Client: The target is a bacterial polyketide cyclase: MNAISWPKKWIPGETDNFVSNEVIVKGLDFNKVVQHLRDASHWEKYYKNSGNVRVYNQDDTILKDKTRFRFETFGFLVEAQVEEFELKDTILRLAWRGWNEAKGDEYLEAYHAWIVEKLDNDRVRILTQESQSGVPAKALAKSVPNAMLNGHQAWLDGLVAYSR

The starting design is a nanobody, numbered sequentially rather than by an antibody scheme: QVQLVESGGGMVQPGGSLRLSCAASGFTISLYAMSWVRRAPGKGPEWVSTIRPAEGKTYYADSVKGRFTISRDNAKNTLYLQMNSLKPEDTALYYCARTLTWDSDDLIIAHWGQGTQVTVSS

Predicted complex (target, then binder):
């Protein structure tokens, strides 16, 4: 199975918060999953802890390399830029850097990475991992440690259901 | 240190109005989703309203739509709830909250205030 490639700044265990979620589903259509993940305007149809998506400087809302966008999640307004994008017949790698427009102890930044991968025996793997830094990331990890983990599981479950 | 201090509660007749305030300190209110949550006697927390960060899209529980208005003053770092056409069933302890979600099904509260009592009775 393929692993997420982490930029040095974002290596899990060296940042202030990290979550990892994974699902493997038999009989799921790889191309539908890729389509529904890449179209950020559709996220709120299947992941209710998302919304107010805006994609900058593009005619469509389909994420690709260096796409600048923003969305709301976990009570934050997140500015984002796609930093990794690779789509082949059997694998999507998609990652974005996220940050809020804040200063000092209110600044939060993150790297959120995905793998969607065809496996043998008619299976599709979906992996999502997020690494975060900043005082708000430390506070989230201490005060509500499972909020992001449970939220990203709902994202995966919604994406799967929406892609059936 | 995050602090949320609610005020503006009191006794009011049915059909009356109140404006609740929540003074926030230790964080910039416009960077976060902010909510009003109420707890009626003998009941658990009930989500009332949320305002999203920055652009400030607003959401309301069905039971308060058209009667309540959430707003904020970013310069004063203060959240408000304007409550009109109050009913006896609106009687509750009202909390200001910084929340991670914005609907009633999965309300996750990061921080609460102490609450302000609203009583609607003849």
């Amino acid at each position: 199975m393929n692993a997420i490639s982490w930029p040095k700044k974002w290596i899990p265990g060296e940042t202030d918060n990290f979550v990892s979620n994974e699902v493997i589903v038999k009989g799921l259509d790889f191309n539908k999953v890729v389509q529904h993940l890449r179209d950020a305007s559709h996220w709120e149809k299947y992941y209710k802890n998302s919304g107010n998506v805006r994609v900058y400087n593009q005619d469509d809302t389909i994420l690709k390399d260096k796409t600048r966008f923003r969305f709301e999640t976990f009570g934050f307004l997140v500015e984002a830029q796609v930093e990794e994008f690779e789509l082949k017949d059997t694998i999507l790698r998609l990652a974005w850097r996220g940050w809020n427009e804040a200063k000092g102890d209110e600044y939060l930044e993150a790297y959120h990475a995905w793998i969607v991968e065809k496996l043998d025996n008619d299976r599709v793997r979906i992996l999502t991992q997020e690494s975060q830094s900043g005082v708000p990331a430390k506070a989230l990890a201490k005060s509500v440690p499972n909020a992001m983990l449970n939220g990203h599981q709902a994202w995966l479950d919604g994406l799967v259901a929406y892609s059936r | 240190q995050v602090q949320l201090v609610e005020s503006g509660g009191g006794m009011v007749q049915p059909g009356g109005s109140l404006r609740l305030s929540c003074a926030a300190s230790g964080f910039t209110i416009s960077l976060y989703a902010m909510s009003w949550v109420r707890r009626a006697p003998g009941k658990g927390p009930e989500w009332v309203s949320t305002i999203r960060p920055a652009e400030g899209k607003t959401y309301y529980a069905d039971s308060v739509k058209g009667r309540f208005t959430i707003s904020r003053d970013n310069a004063k770092n203060t959240l408000y709830l304007q409550m009109n056409s109050l009913k006896p069933e609106d009687t509750a302890l009202y909390y200001c909250a910084r929340t991670l979600t914005w609907d009633s099904d999965d309300l996750i509260i990061a921080h609460w205030g102490q609450g302000t009592q609203v009583t609607v009775s003849s």

How does it sit?

Consultant: The structures, and every verdict on whether a swap helps or harms binding, are computed rather than measured. The nanobody gathers around the target's stretch from E72 to L77. Binder A33 and L100 form backbone hydrogen bonds with target G75, while binder Y32, P53 and L100 cover the hydrophobic F74, F76, L77 and L140. Around that core, binder T28 hydrogen-bonds to target E106, binder R52 forms a salt bridge with target E72, and CDR3 aspartates pair with target K48.

Client: What does A110M in CDR3 do?

Consultant: This mutant is predicted to bind far more tightly and becomes the current lead. Alanine has no lasting contact, whereas methionine reaches target A139, L140 and V144. Its long, flexible side chain probably covers a hydrophobic patch beyond alanine's reach. Meanwhile, binder L100 leaves V144, and binder Y32 gains a hydrogen bond to target E106.

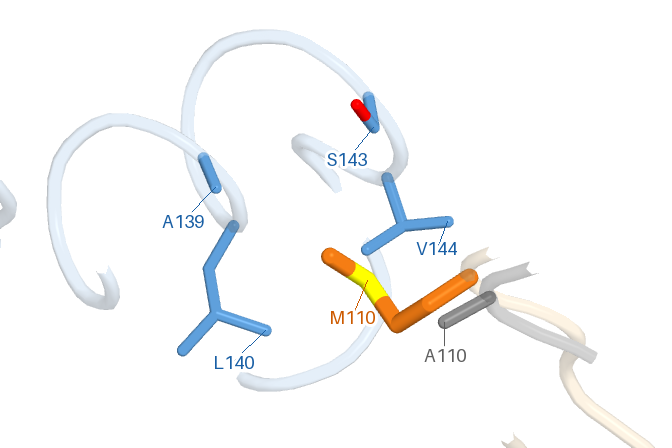
A110M is shown with the old side chain gray, the new one orange, and target A139, L140, S143 and V144 blue. These views use one predicted model apiece and draw its polar contacts as dashes; the text goes by what most predictions agree on, which may be fewer bonds.

Client: And P53N with L100V?

Consultant: The pair is predicted to be deleterious. In CDR2, asparagine hydrogen-bonds to the target's G75 backbone but gives up proline's contact with F76. Valine keeps leucine's partners, though binder Y32 and W102 lose contacts. Poorer hydrophobic coverage may be responsible, but neither swap can be blamed alone.

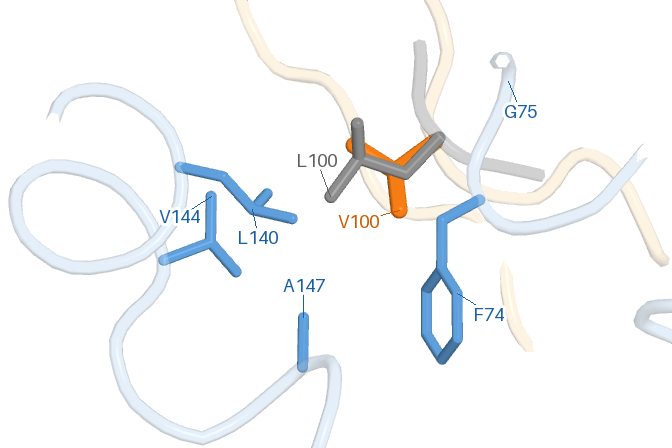
L100V is shown with target F74, G75, L140, V144 and A147.

Client: What about L31Y with L100G?

Consultant: That mutant is predicted to bind far more weakly. In the current lead, L31 rests against target A102 and E106, and L100 against F74 and L140. The mutant cannot be placed reliably, so its contacts are unknown. Tyrosine might crowd its site, while glycine removes a hydrophobic side chain and could loosen CDR3.

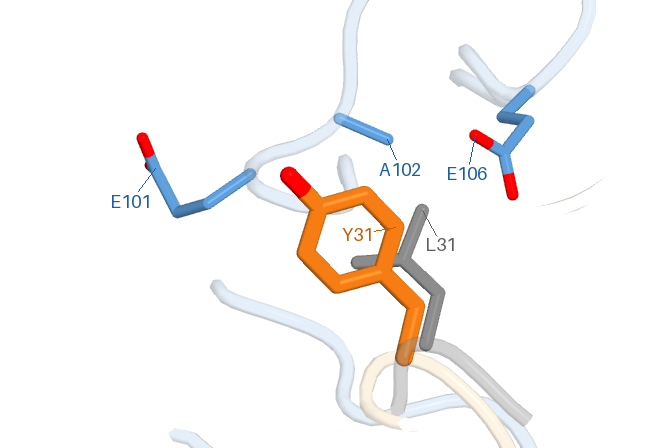
L31Y is shown with target E101, A102 and E106.

Client: How does the binder's D106E fare?

Consultant: It is predicted to be neutral and is not kept. Although this CDR3 aspartate pairs with target K48 in the starting design, it has no stable partner in the current lead, and the longer glutamate finds none either.

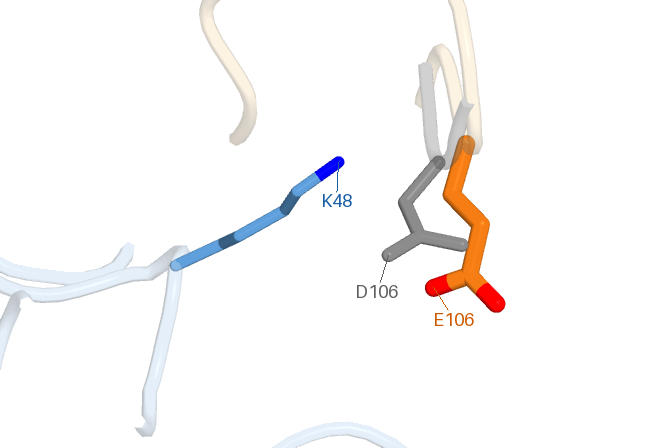
Binder D106E is shown with target K48.

Client: What happens with L100Y?

Consultant: Weaker binding is predicted. Tyrosine retains leucine's contacts and adds target F76, but CDR1 rearranges: despite new contacts there, binder T28 loses its hydrogen bonding to target E106, and binder L31 leaves that residue too. The larger ring may shift the nanobody at a cost elsewhere.

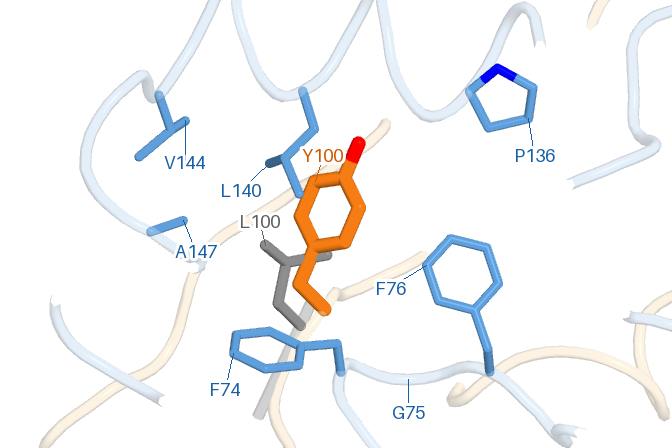
L100Y is shown among target residues including F74, G75, F76 and L140.

Client: And T28Y in CDR1?

Consultant: It is predicted to be strongly deleterious. Threonine holds target E106 through both backbone and side-chain hydrogen bonds, while tyrosine makes no persistent contact. Binder R98 picks up a salt bridge to E106, but binder L31 and P53 lose some packing. A small hydroxyl-bearing residue seems to fit this carboxylate much better.

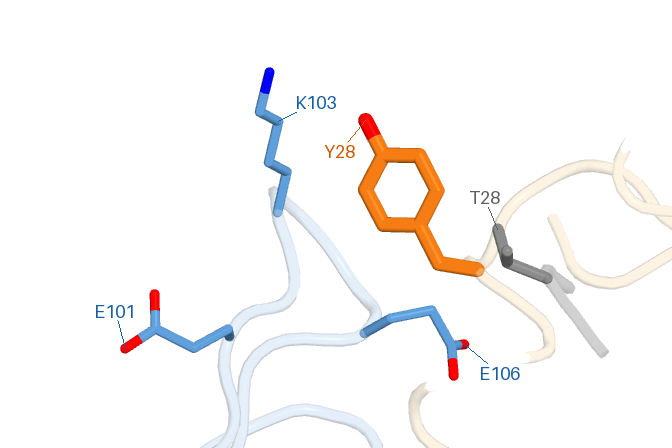
T28Y is shown with target E101, K103 and E106.

Client: What comes of L31V plus I108T?

Consultant: Together they are predicted to weaken binding. The shorter valine still touches target A102 but no longer E106. In CDR3, threonine only grazes target V144 and A147, where isoleucine sits snugly. Both swaps trim nonpolar surface, a plausible cause, though their shares cannot be separated.

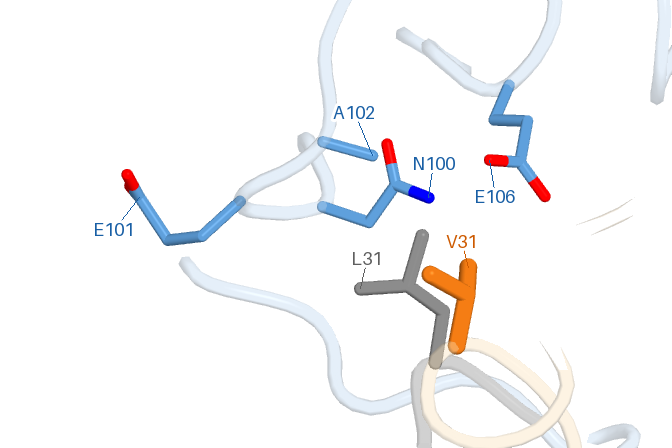
L31V is shown with target N100, E101, A102 and E106.

Client: How about E55G with I109V?

Consultant: This mutant is predicted to bind more tightly, and both swaps join A110M in the current lead. Glycine drops the CDR2 glutamate's hydrogen bond to target N52, and valine loses a faint brush with target V144. Those losses do not explain the gain. Removing a negative charge near target E72, or freeing the loop backbone, might help, but that is conjecture.

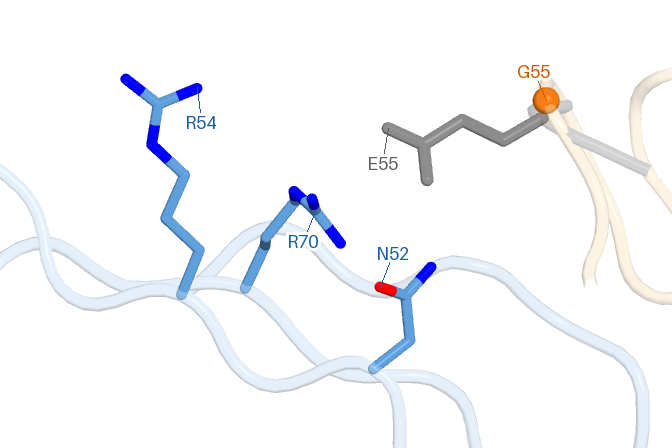
E55G is shown with target N52, R54 and R70.

Client: What do I29L, T58P and D103G do together?

Consultant: They are predicted to be beneficial, and all are carried forward. None of these positions, in CDR1, CDR2 and CDR3 respectively, steadily touches the target just before or after the swaps. Elsewhere, binder P53 and W102 settle against target G75, while binder L100 loses its backbone hydrogen bond there. The benefit may come through loop shape, and no single swap can claim it.

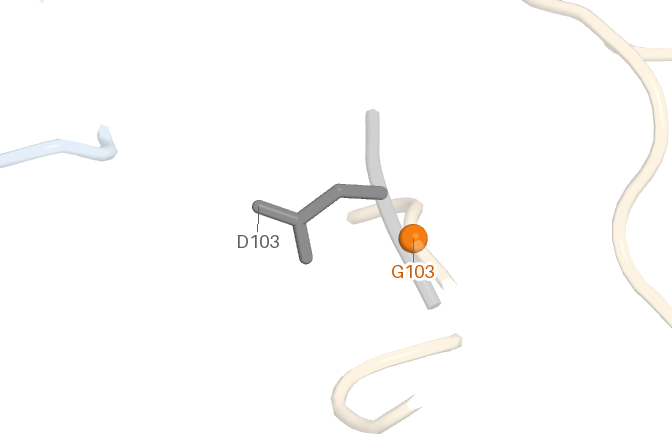
D103G is shown with no target residue close enough to draw.

Client: And T28Y, A54R and L100I?

Consultant: That combination is predicted to bind more weakly than the current lead. Tyrosine lies against target E106 and keeps the backbone hydrogen bond, but not threonine's side-chain one. Arginine reaches the target's E101 backbone while surrendering alanine's contacts with N52 and E72. Isoleucine holds target F74 but loses L140. Any of these could contribute.

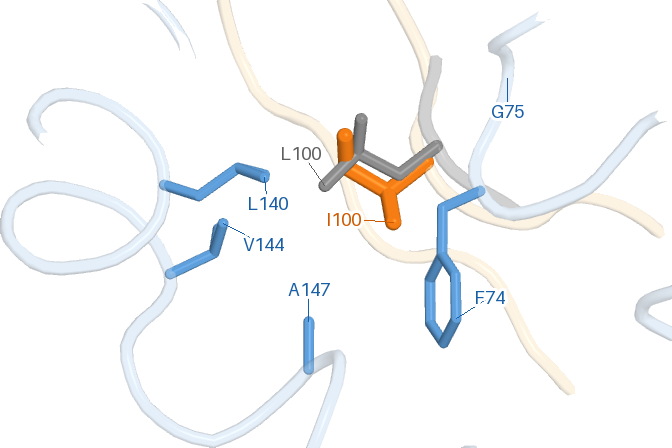
L100I is shown with target F74, G75, L140, V144 and A147.

Client: What about I108L?

Consultant: Predicted binding is essentially unchanged, so isoleucine stays. Both side chains lean on target A147, suggesting that this spot accepts either shape of a similarly sized hydrophobic residue.

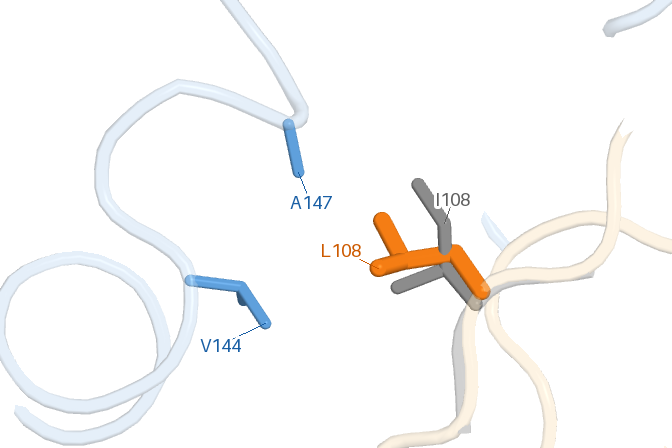
I108L is shown with target V144 and A147.

Client: How does T28D with R52K turn out?

Consultant: It is predicted to bind much more weakly. Aspartate loses threonine's hydrogen bonding to target E106 and may be repelled by the like charge. In CDR2, lysine remains positive but only skims target E72, without arginine's salt bridge. Arginine's reach and broad charged tip may matter, although this pair does not isolate that effect.

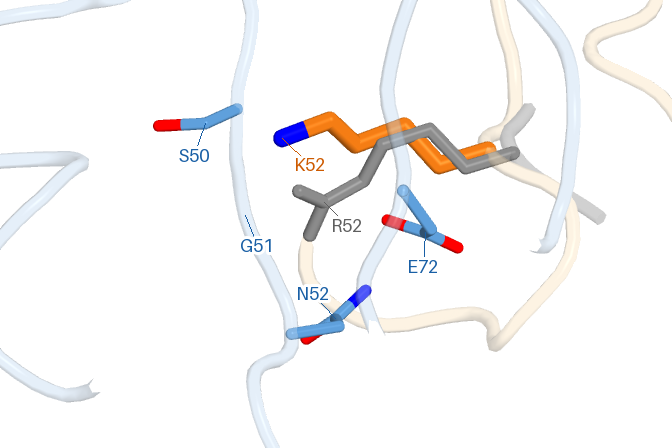
R52K is shown with target S50, G51, N52 and E72.

Client: What does A54S do?

Consultant: The swap is predicted to be neutral, and alanine remains. Serine preserves the backbone hydrogen bond to target E72, and trades packing against N52 and L77 for side-chain hydrogen bonds to N52 and E72. The new bonds may merely repay the lost packing and the cost of taking a hydroxyl out of water.

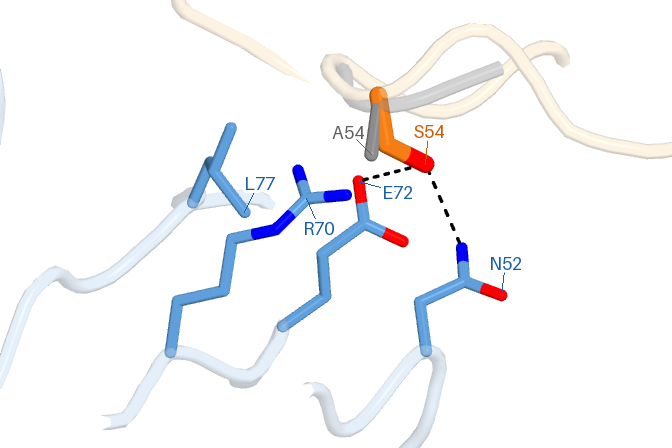
A54S is shown with target N52, R70, E72 and L77.

Client: And T99H in CDR3?

Consultant: Far weaker binding is predicted. Threonine only brushes target F74 and G75, and histidine has no steady partner. Binder L100 regains its backbone bond to G75, but binder Y32 loses its bond to target E106, and binder P53 leaves G75. These modest changes hardly explain so large an effect; perhaps the bulkier ring disturbs how the loops support each other.

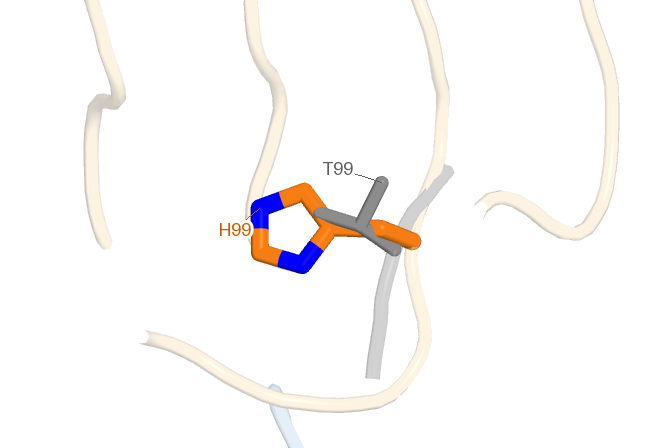
T99H is shown with no target residue near enough to draw.

Client: What about P53F?

Consultant: It is predicted to be deleterious. Phenylalanine touches target E72, G75, F76 and L77, just as proline does, but neighbouring binder A54 loses its backbone bond to E72 and its contact with L77. Proline's compact, rigid ring probably helps CDR2 hold a shape that fits.

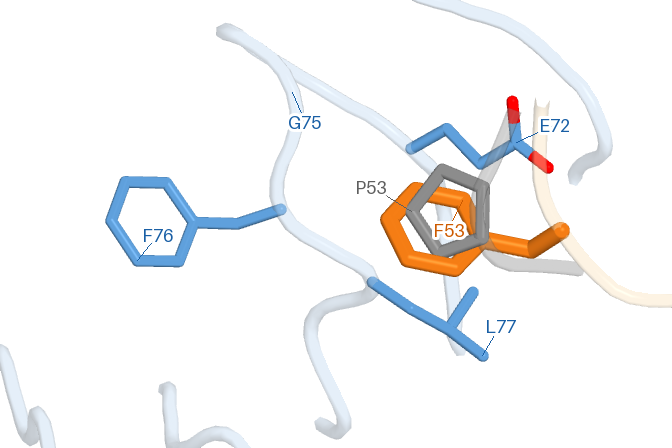
P53F is shown with target E72, G75, F76 and L77.

Client: Which design comes out best overall?

Consultant: The one carrying I29L, E55G, T58P, D103G, I109V and A110M. It is predicted to bind far more tightly than the starting design, with a confidently modelled interface. Its sequence is: QVQLVESGGGMVQPGGSLRLSCAASGFTLSLYAMSWVRRAPGKGPEWVSTIRPAGGKPYYADSVKGRFTISRDNAKNTLYLQMNSLKPEDTALYYCARTLTWGSDDLIVMHWGQGTQVTVSS

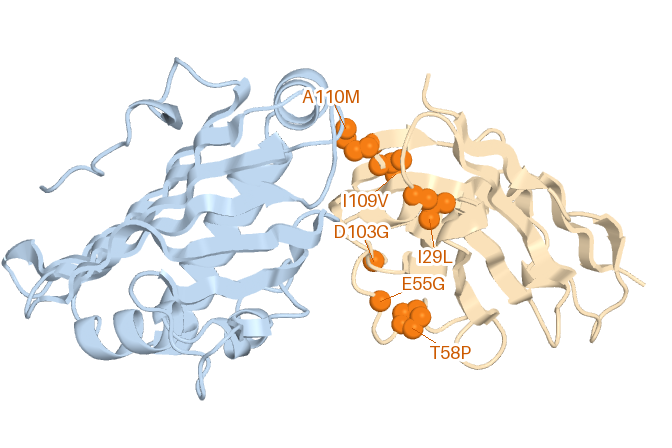
The whole final complex is shown with the target pale blue, the binder pale orange, and side chains that differ from the start as orange spheres.

Client: So what does this target want from a binder?

Consultant: The predictions favor close hydrophobic coverage of target F74 to L77 by binder Y32, P53 and L100, with the binder's A33 backbone bonded to target G75. Proline at 53 and leucine at 100 fare better than every mutant replacing them. The clearest single gain is methionine at 110, which rests on target V144 in the final design, while isoleucine or leucine at 108 suits target A147.

At the acidic sites, they favor binder T28 and Y32 hydrogen-bonding to target E106, with binder L31 packed alongside, and binder R52 paired with target E72. Small residues suit binder positions 54 and 55, whose backbones bond to target E72 and N52 in the final design.

They argue against bulky rings at binder positions 28, 53, 99 and 100 and, less certainly, against an acid at 28, lysine at 52, or smaller side chains at 31 and 108. They also discourage gaining a new contact at the expense of established ones in a neighbouring loop.